Side-chain replacements in a nanobody against ribosomal protein L17

The target is 50S ribosomal protein L17 from Candidatus Berkelbacteria: MYRVVRALSDFQQTELRSQLTSLVLYEAVTTTSAKARNLVPFSNRFFNTIRNKDLGAKKVAHSTLLDKKAIAKVFEEILPRYKDSETTFVRSLKVANRKGDNAPQTMVALIAPLKVESPKAVEAKEAAKPKAAKPSKKTS

The starting nanobody is: QVQLVESGGGLVQAEGSLRLSCLVSGDTDHPPSMGWYRQAPGKQREFVARIYAFGNEAYADSVRGRFTISKDNSKKTLYLQMGSLQPEDTAVYYCRLNTEGYYWGQGTQVTVSS

Here is the predicted structure of the unmutated complex.
């Protein structure tokens, strides 16, 4: 599964690293559906490998990403968004075929972290909501 | 070229509401994540809210429950609905678009009076 990427040709591995670098920098990338099939598992494995932010994680990031700004962004901005329990970082979605050549396209993008556990967020909003039980302010 | 034009800022009373808009113009097919940031005088720019490419939302803890981010992809417009505003929300609010490079708007001032 995730090791299949290592068996790919040098060109295919370099292409995956370039796409992952773009995904980190821009948080979404649109590519052919065939390329997206490899990119999703590659990206999720990468983010899980480096999430501990230790020296080994930094070495993996430097050997995988092709841009120093991507390396900085992944550790400083992207990884802090996710709790330790969250192990899926990217998803794909087919999008409209490219005009011109009608090639099938797939967007690969970061997914939102879990925002809140519902009960706490609902209670906080409700505590701020009611001002008065009965009277409404109409004249102002 | 991509341009971001914020609007909707202004002066509002405490507990009031404002809606900020950010129009995205230029050559972009599928805008990635977009977000709002703010910078109060003497403070560093801070994250406020983000909407991801698939539509899920994230908020800073200080605004959760009071602010709502949304977007209209057909109009290429990002919104921030701000409610229950407090003087601490006073800042210049910036729209950010992640694409081939970070794009920032010029900012819109929000001032909340007590």
């Amino acid at each position: 599964m995730y090791r299949v990427v290592r068996a790919l040709s040098d060109f295919q591995q370099t292409e995956l690293r370039s796409q992952l670098t773009s995904l980190v920098l821009y948080e979404a990338v649109t590519t052919t559906s065939a390329k997206a099939r490899n990119l999703v598992p590659f990206s999720n494995r990468f983010f899980n490998t480096i999430r501990n932010k230790d020296l080994g994680a930094k070495k993996v990031a430097h050997s995988t990403l092709l841009d120093k700004k991507a390396i900085a962004k992944v550790f400083e901005e992207i990884l802090p968004r996710y709790k330790d329990s969250e192990t899926t970082f990217v998803r794909s979605l087919k999008v409209a075929n490219r005009k011109g050549d009608n090639a099938p396209q797939t967007m690969v993008a970061l997914i939102a972290p879990l925002k809140v556990e519902s009960p706490k967020a609902v209670e906080a909003k409700e505590a701020a909501k009611p001002k008065a039980a009965k009277p409404s302010k109409k004249t102002s | 070229q991509v341009q971001l034009v914020e609007s909707g800022g202004g002066l509002v009373q405490a507990e009031g509401s404002l809606r900020l808009s950010c129009l995205v113009s230029g050559d972009t097919d599928h805008p990635p994540s977009m977000g709002w940031y703010r910078q109060a005088p003497g403070k560093q720019r801070e994250f406020v809210a983000r909407i991801y490419a698939f539509g899920n939302e994230a908020y800073a803890d200080s605004v959760r429950g009071r602010f709502t981010i949304s977007k209209d992809n057909s109009k290429k417009t990002l919104y921030l609905q701000m409610g229950s505003l407090q003087p601490e929300d006073t800042a210049v609010y910036y729209c950010r678009l992640n694409t081939e490079g970070y794009y920032w708007g010029q900012g819109t001032q929000v001032t909340v009076s007590s």

The site combines helical residues of the target (Tyr26, Lys73, Glu77, Arg81), a strand surface (Arg91 to Leu93, Met107, Ala109, Leu110) and loop residues (Glu27, Ile111 to Pro113). The nanobody's CDR2 lies over the strands and the loop that follows, while CDR3 faces the helices. Both chains are numbered sequentially, without an antibody numbering scheme. All structures and effects here are predictions from a structural model, and none has been checked by experiment. Each mutant is compared with the template, meaning the best design up to that point.

The first mutant changes the binder's phenylalanine 54 to tyrosine and tyrosine 102 to valine. Phe54 lies on the target's strands, including Leu93, Met107 and Ala109, while Tyr102 rests against Lys73 and hydrogen-bonds to Glu77. The pair is predicted to destabilize the complex, and no reliable pose emerges. A hydroxyl on a greasy patch could be responsible, as could valine's short reach.

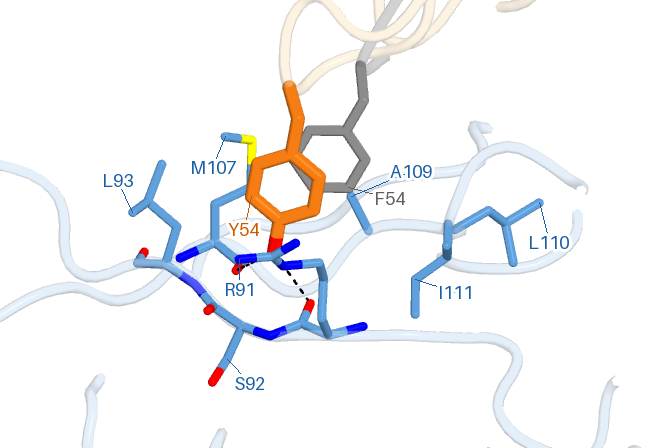
Phenylalanine 54 to tyrosine near the target's Leu93, Met107 and Ala109, with the old side chain gray, the new one orange and target residues blue. Throughout, dashed lines are the polar contacts of just the one model drawn; the text goes by what most predictions agree on, which may be fewer bonds.

Next the binder's tyrosine 52 goes to isoleucine. The tyrosine hydrogen-bonds to the target's Arg81 and covers Leu110 through Pro113. This is a predicted loss, with the docking left uncertain. Isoleucine keeps the hydrophobicity but probably cannot stand in for a flat ring with a polar tip.

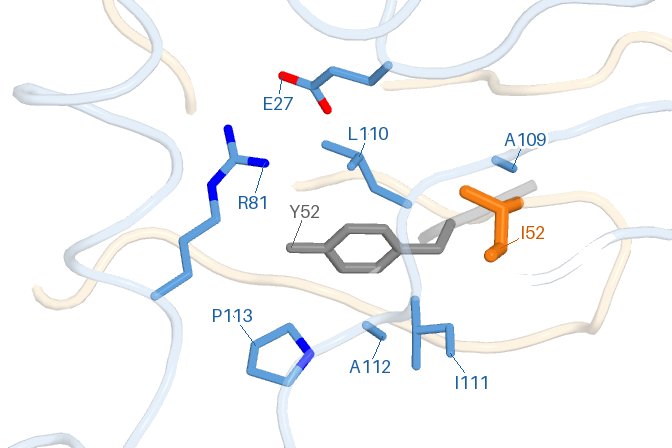
Tyrosine 52 to isoleucine, beside the target's Arg81 and Leu110 to Pro113.

The binder's Arg50 forms a salt bridge with the target's Glu77 and lies against Arg81 despite their like charges. Changing arginine 50 to asparagine is computed to be unfavorable. The model settles on no clear arrangement, perhaps because a short, neutral amide gives up both the reach and the ion pair.

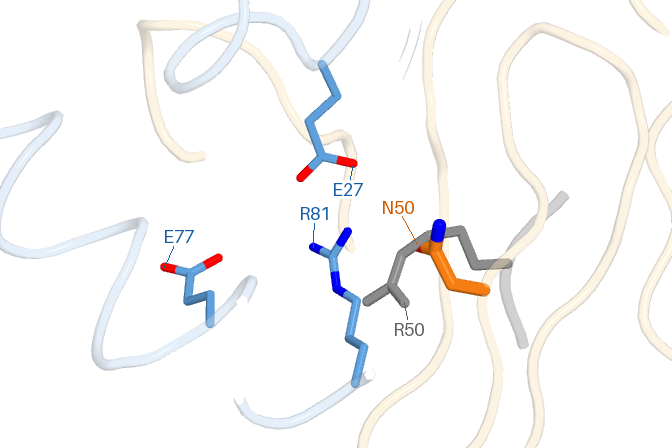
Arginine 50 to asparagine, with the target's Glu27, Glu77 and Arg81.

Another mutant combines tyrosine 52 to leucine, at the contact with Arg81 and the target's loop, with glutamate 100 to asparagine, where the binder touches Tyr26. It is predicted to be harmful and has no dependable pose. Losing the ring could explain this, though the two effects cannot be separated.

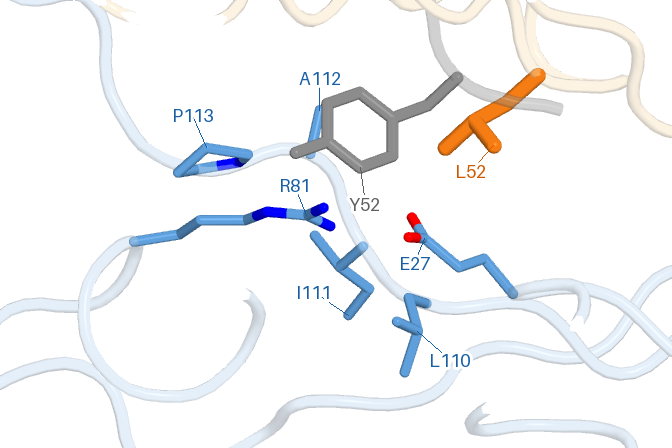
Tyrosine 52 to leucine, with the target's Arg81 and Leu110 to Pro113.

Changing tyrosine 52 to threonine puts a smaller hydroxyl-bearing residue where the ring spans the target's Arg81 and loop. This is predicted to destabilize the complex, and the nanobody cannot be placed with confidence. A hydroxyl so near the backbone presumably falls short of Arg81.

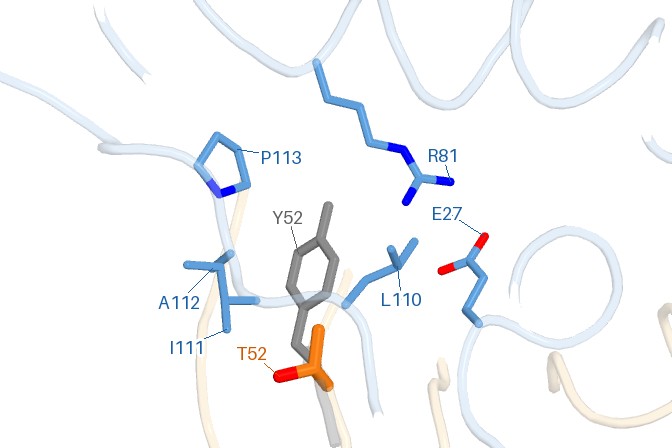
Tyrosine 52 to threonine, laid onto the template's pose near the target's Arg81 and Leu110 to Pro113.

Changing glutamate 100 to arginine reverses the charge of the binder residue resting on the target's Tyr26. The result is a predicted gain, and this becomes the template. Arg100 touches Leu25 as well as Tyr26, so its longer chain may give better coverage, and its charge may suit the nearby Asp67. The pose also shifts and the Arg50 bridge to Glu77 drops out, so the effect is not purely local.

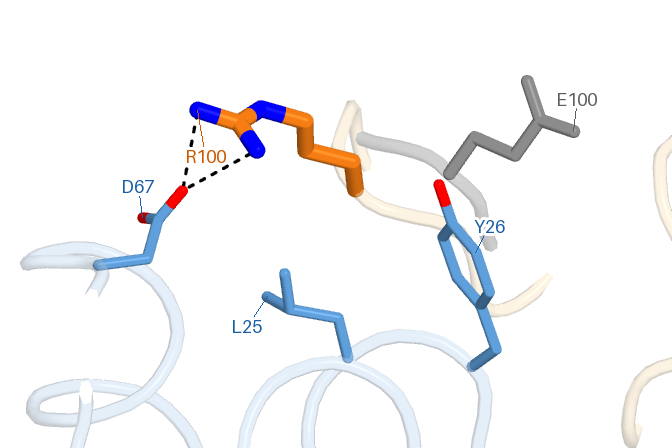
Glutamate 100 to arginine, with the target's Leu25, Tyr26 and Asp67.

The next mutant has tyrosine 52 to glutamate, glutamate 57 to aspartate and asparagine 98 to tyrosine. Tyr52 still holds the target's Arg81 and loop, Glu57 grazes Ala112, and Asn98 sits against Glu27. The combination is computed to be strongly unfavorable, with no trustworthy pose. Any attraction of Glu52 to Arg81 seems insufficient to offset the missing ring and whatever the other replacements cost.

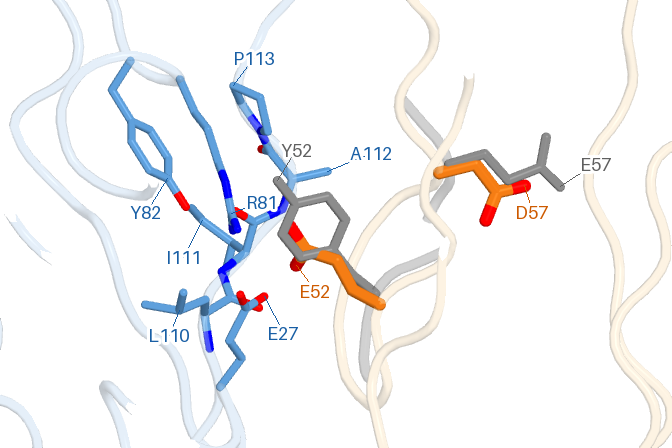
Tyrosine 52 to glutamate and glutamate 57 to aspartate, laid onto the template's pose near the target's Arg81, Tyr82 and Leu110 to Pro113.

Tyrosine 52 to proline, phenylalanine 54 to methionine and arginine 96 to aspartate then come together. The two rings cover the target's loop and strands, and Arg96 pairs with Glu77 while sitting close to Lys73. A large predicted loss follows, and the docking is unresolved. Proline may distort CDR2, and Asp96 would face Glu77 with a like charge.

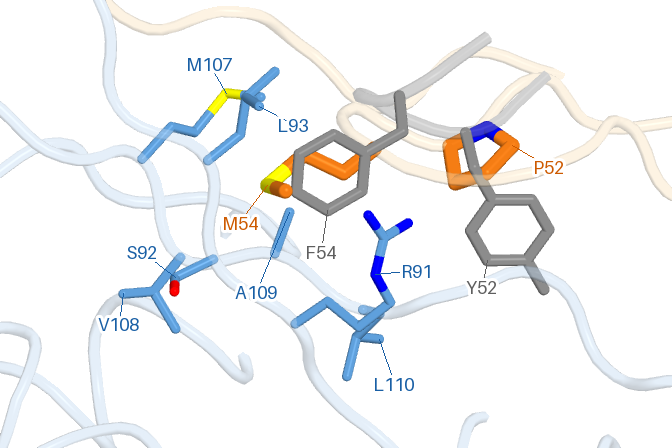
Phenylalanine 54 to methionine and tyrosine 52 to proline, laid onto the template's pose near the target's Arg91 to Leu93 and Met107 to Leu110.

Serine 33 to asparagine and arginine 96 to lysine alter the binder's hydrogen bond to Glu27 and its salt bridge to Glu77, respectively. This mutant is predicted to be very harmful and yields no convincing pose. Both replacements are chemically mild, which suggests that at least one of these contacts depends on exact geometry.

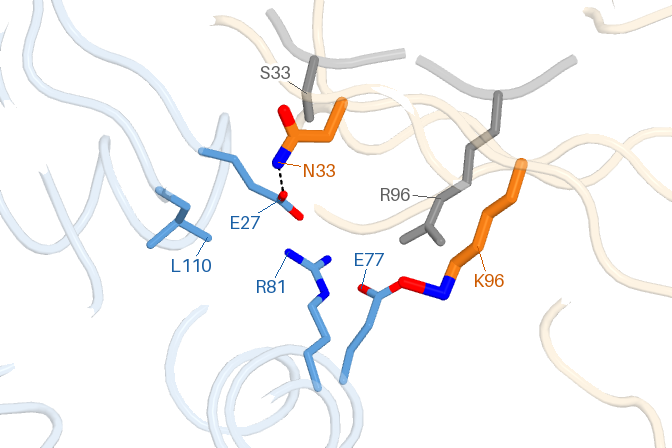
Serine 33 to asparagine and arginine 96 to lysine, with the target's Glu27, Glu77 and Arg81.

Alanine 58 to glutamate lengthens a binder residue that has no consistent contact with the target. It is predicted to stabilize the complex and is carried forward. Glu58 reaches Pro113, the Arg50 bridge to Glu77 returns, and the binder's Tyr37 and Asn98 hydrogen-bond to Glu77 and Glu27, respectively. The added contact may help seat the whole interface.

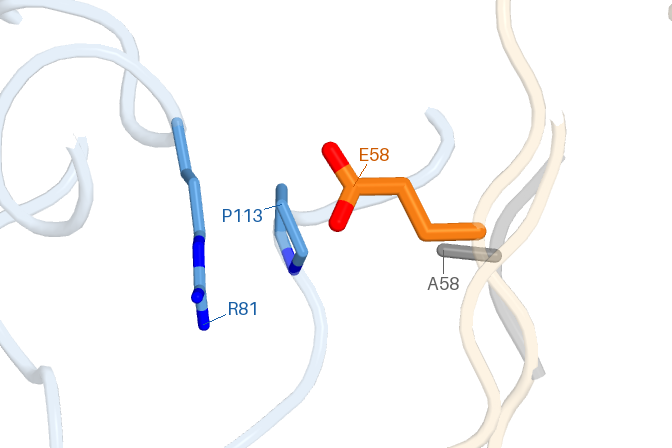
Alanine 58 to glutamate, with the target's Arg81 and Pro113.

The following mutant carries serine 33 to arginine, tyrosine 52 to glutamine and tyrosine 102 to arginine. The old residues hydrogen-bond to the target's Glu27, Arg81 and Glu77, in that order. It is predicted to destabilize the complex severely, leaving no credible pose. The arginines look complementary to the glutamates, but crowding at position 33 or the loss of either ring could outweigh that.

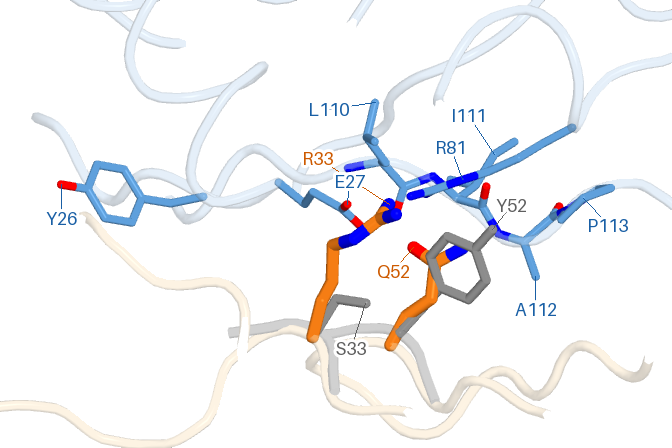
Tyrosine 52 to glutamine and serine 33 to arginine, laid onto the template's pose near the target's Tyr26, Glu27, Arg81 and Leu110 to Pro113.

Proline 32 to tyrosine, serine 33 to threonine and phenylalanine 54 to leucine are tried together. Pro32 brushes the target's Tyr26, Ser33 bonds to Glu27, and Phe54 lies on the strands. The set is computed to be favorable and becomes the template. Tyr32 rests on Tyr26, Thr33 keeps the hydrogen bond, and Leu54 covers Arg91, Leu93, Met107 and Ala109. Elsewhere, the binder's Tyr52 leans on Arg81, while Tyr37 lets go of Glu77 and Ala53 of Met107. Preserving the chemistry at 33 and 54 probably matters, but no single replacement can take the credit.

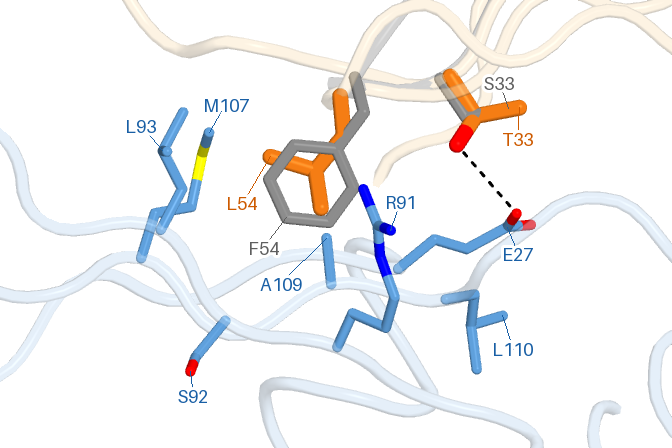
Phenylalanine 54 to leucine and serine 33 to threonine, with the target's Glu27, Arg91, Leu93, Met107 and Ala109.

Asparagine 56 to aspartate and threonine 99 to serine change binder residues that touch the target's Ala112 and Tyr26, respectively. The pair is predicted to be helpful, and both are kept. Asp56 makes a salt bridge with Arg91 and a hydrogen bond to the Ala112 backbone, while Ser99 gains a backbone hydrogen bond with Lys73. Leu54 adds one with Arg91, although Tyr52 leaves Pro113. The new ion pair is a plausible cause, but it is not tested alone.

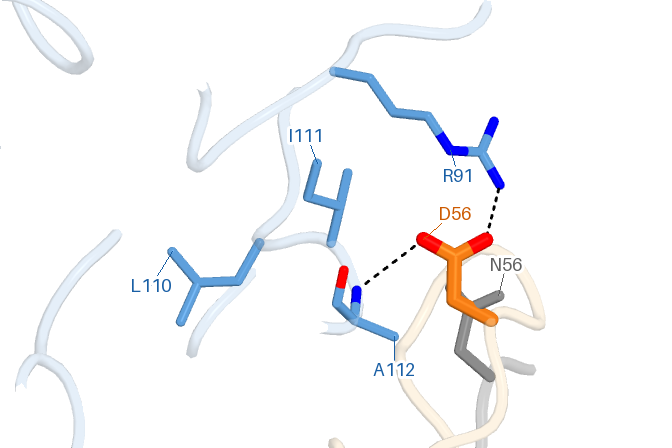
Asparagine 56 to aspartate, with the target's Arg91 and Leu110 to Ala112.

Tyrosine 102 to aspartate replaces the binder's ring against Lys73 and Glu77 with a short acid. This is computed to be highly unfavorable. Asp102 finds no lasting partner, the pose moves, His30 of the binder leaves Tyr26 and Ala28, and Arg50 loses Glu77. Lost packing and repulsion from Glu77 probably both contribute.

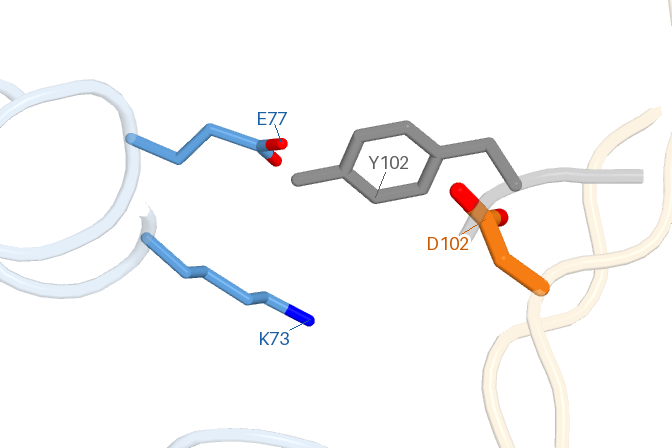
Tyrosine 102 to aspartate, with the target's Lys73 and Glu77.

Alanine 53 to serine adds a hydroxyl where the binder only skims the target's Ala28, Met107 and Ala109. It is predicted to be harmless, with no clear benefit, so the template stays. Ser53 lightly touches Glu27, Ala28 and Ala109 and Tyr52 regains Pro113, but the hydroxyl appears to find no partner.

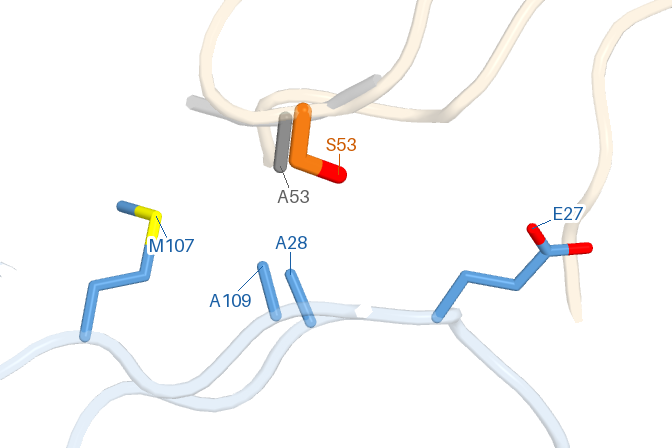
Alanine 53 to serine, with the target's Glu27, Ala28, Met107 and Ala109.

The best design overall carries Tyr32, Thr33, Leu54, Asp56, Glu58, Ser99 and Arg100. It has a confidently modelled interface and is a large predicted gain over the start. Its sequence is: QVQLVESGGGLVQAEGSLRLSCLVSGDTDHPYTMGWYRQAPGKQREFVARIYALGDEEYADSVRGRFTISKDNSKKTLYLQMGSLQPEDTAVYYCRLNSRGYYWGQGTQVTVSS

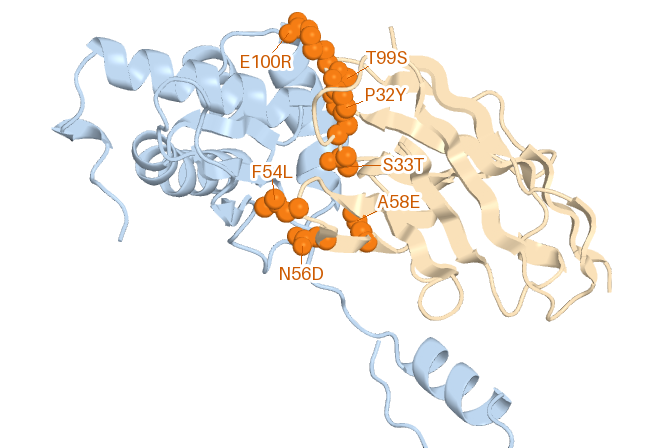
The whole final complex, with the target pale blue, the binder pale orange and the side chains that differ from the start as orange spheres.

For this target, the predictions favor a binder with tyrosine at 52 to span Arg81 and the Leu110 to Ala112 stretch, and tyrosine at 102 against Lys73 and Glu77. They favor arginines at 50 and 96 facing Glu77, a small hydroxyl-bearing residue at 33 and asparagine at 98 for Glu27, and a nonpolar side chain such as leucine at 54 on the strands. Around this core, the best model has aspartate at 56 pairing with Arg91, glutamate at 58 reaching Pro113, and arginine at 100 lying on Leu25 and Tyr26 and pairing with Asp67.

They argue most directly against trading the ring at 52 for a smaller side chain, swapping Arg50 for a short neutral residue, or putting an acid at 102 beside Glu77. Larger residues at 33 and substitutes for Arg96 also look risky, though that evidence comes only from mutants with several replacements.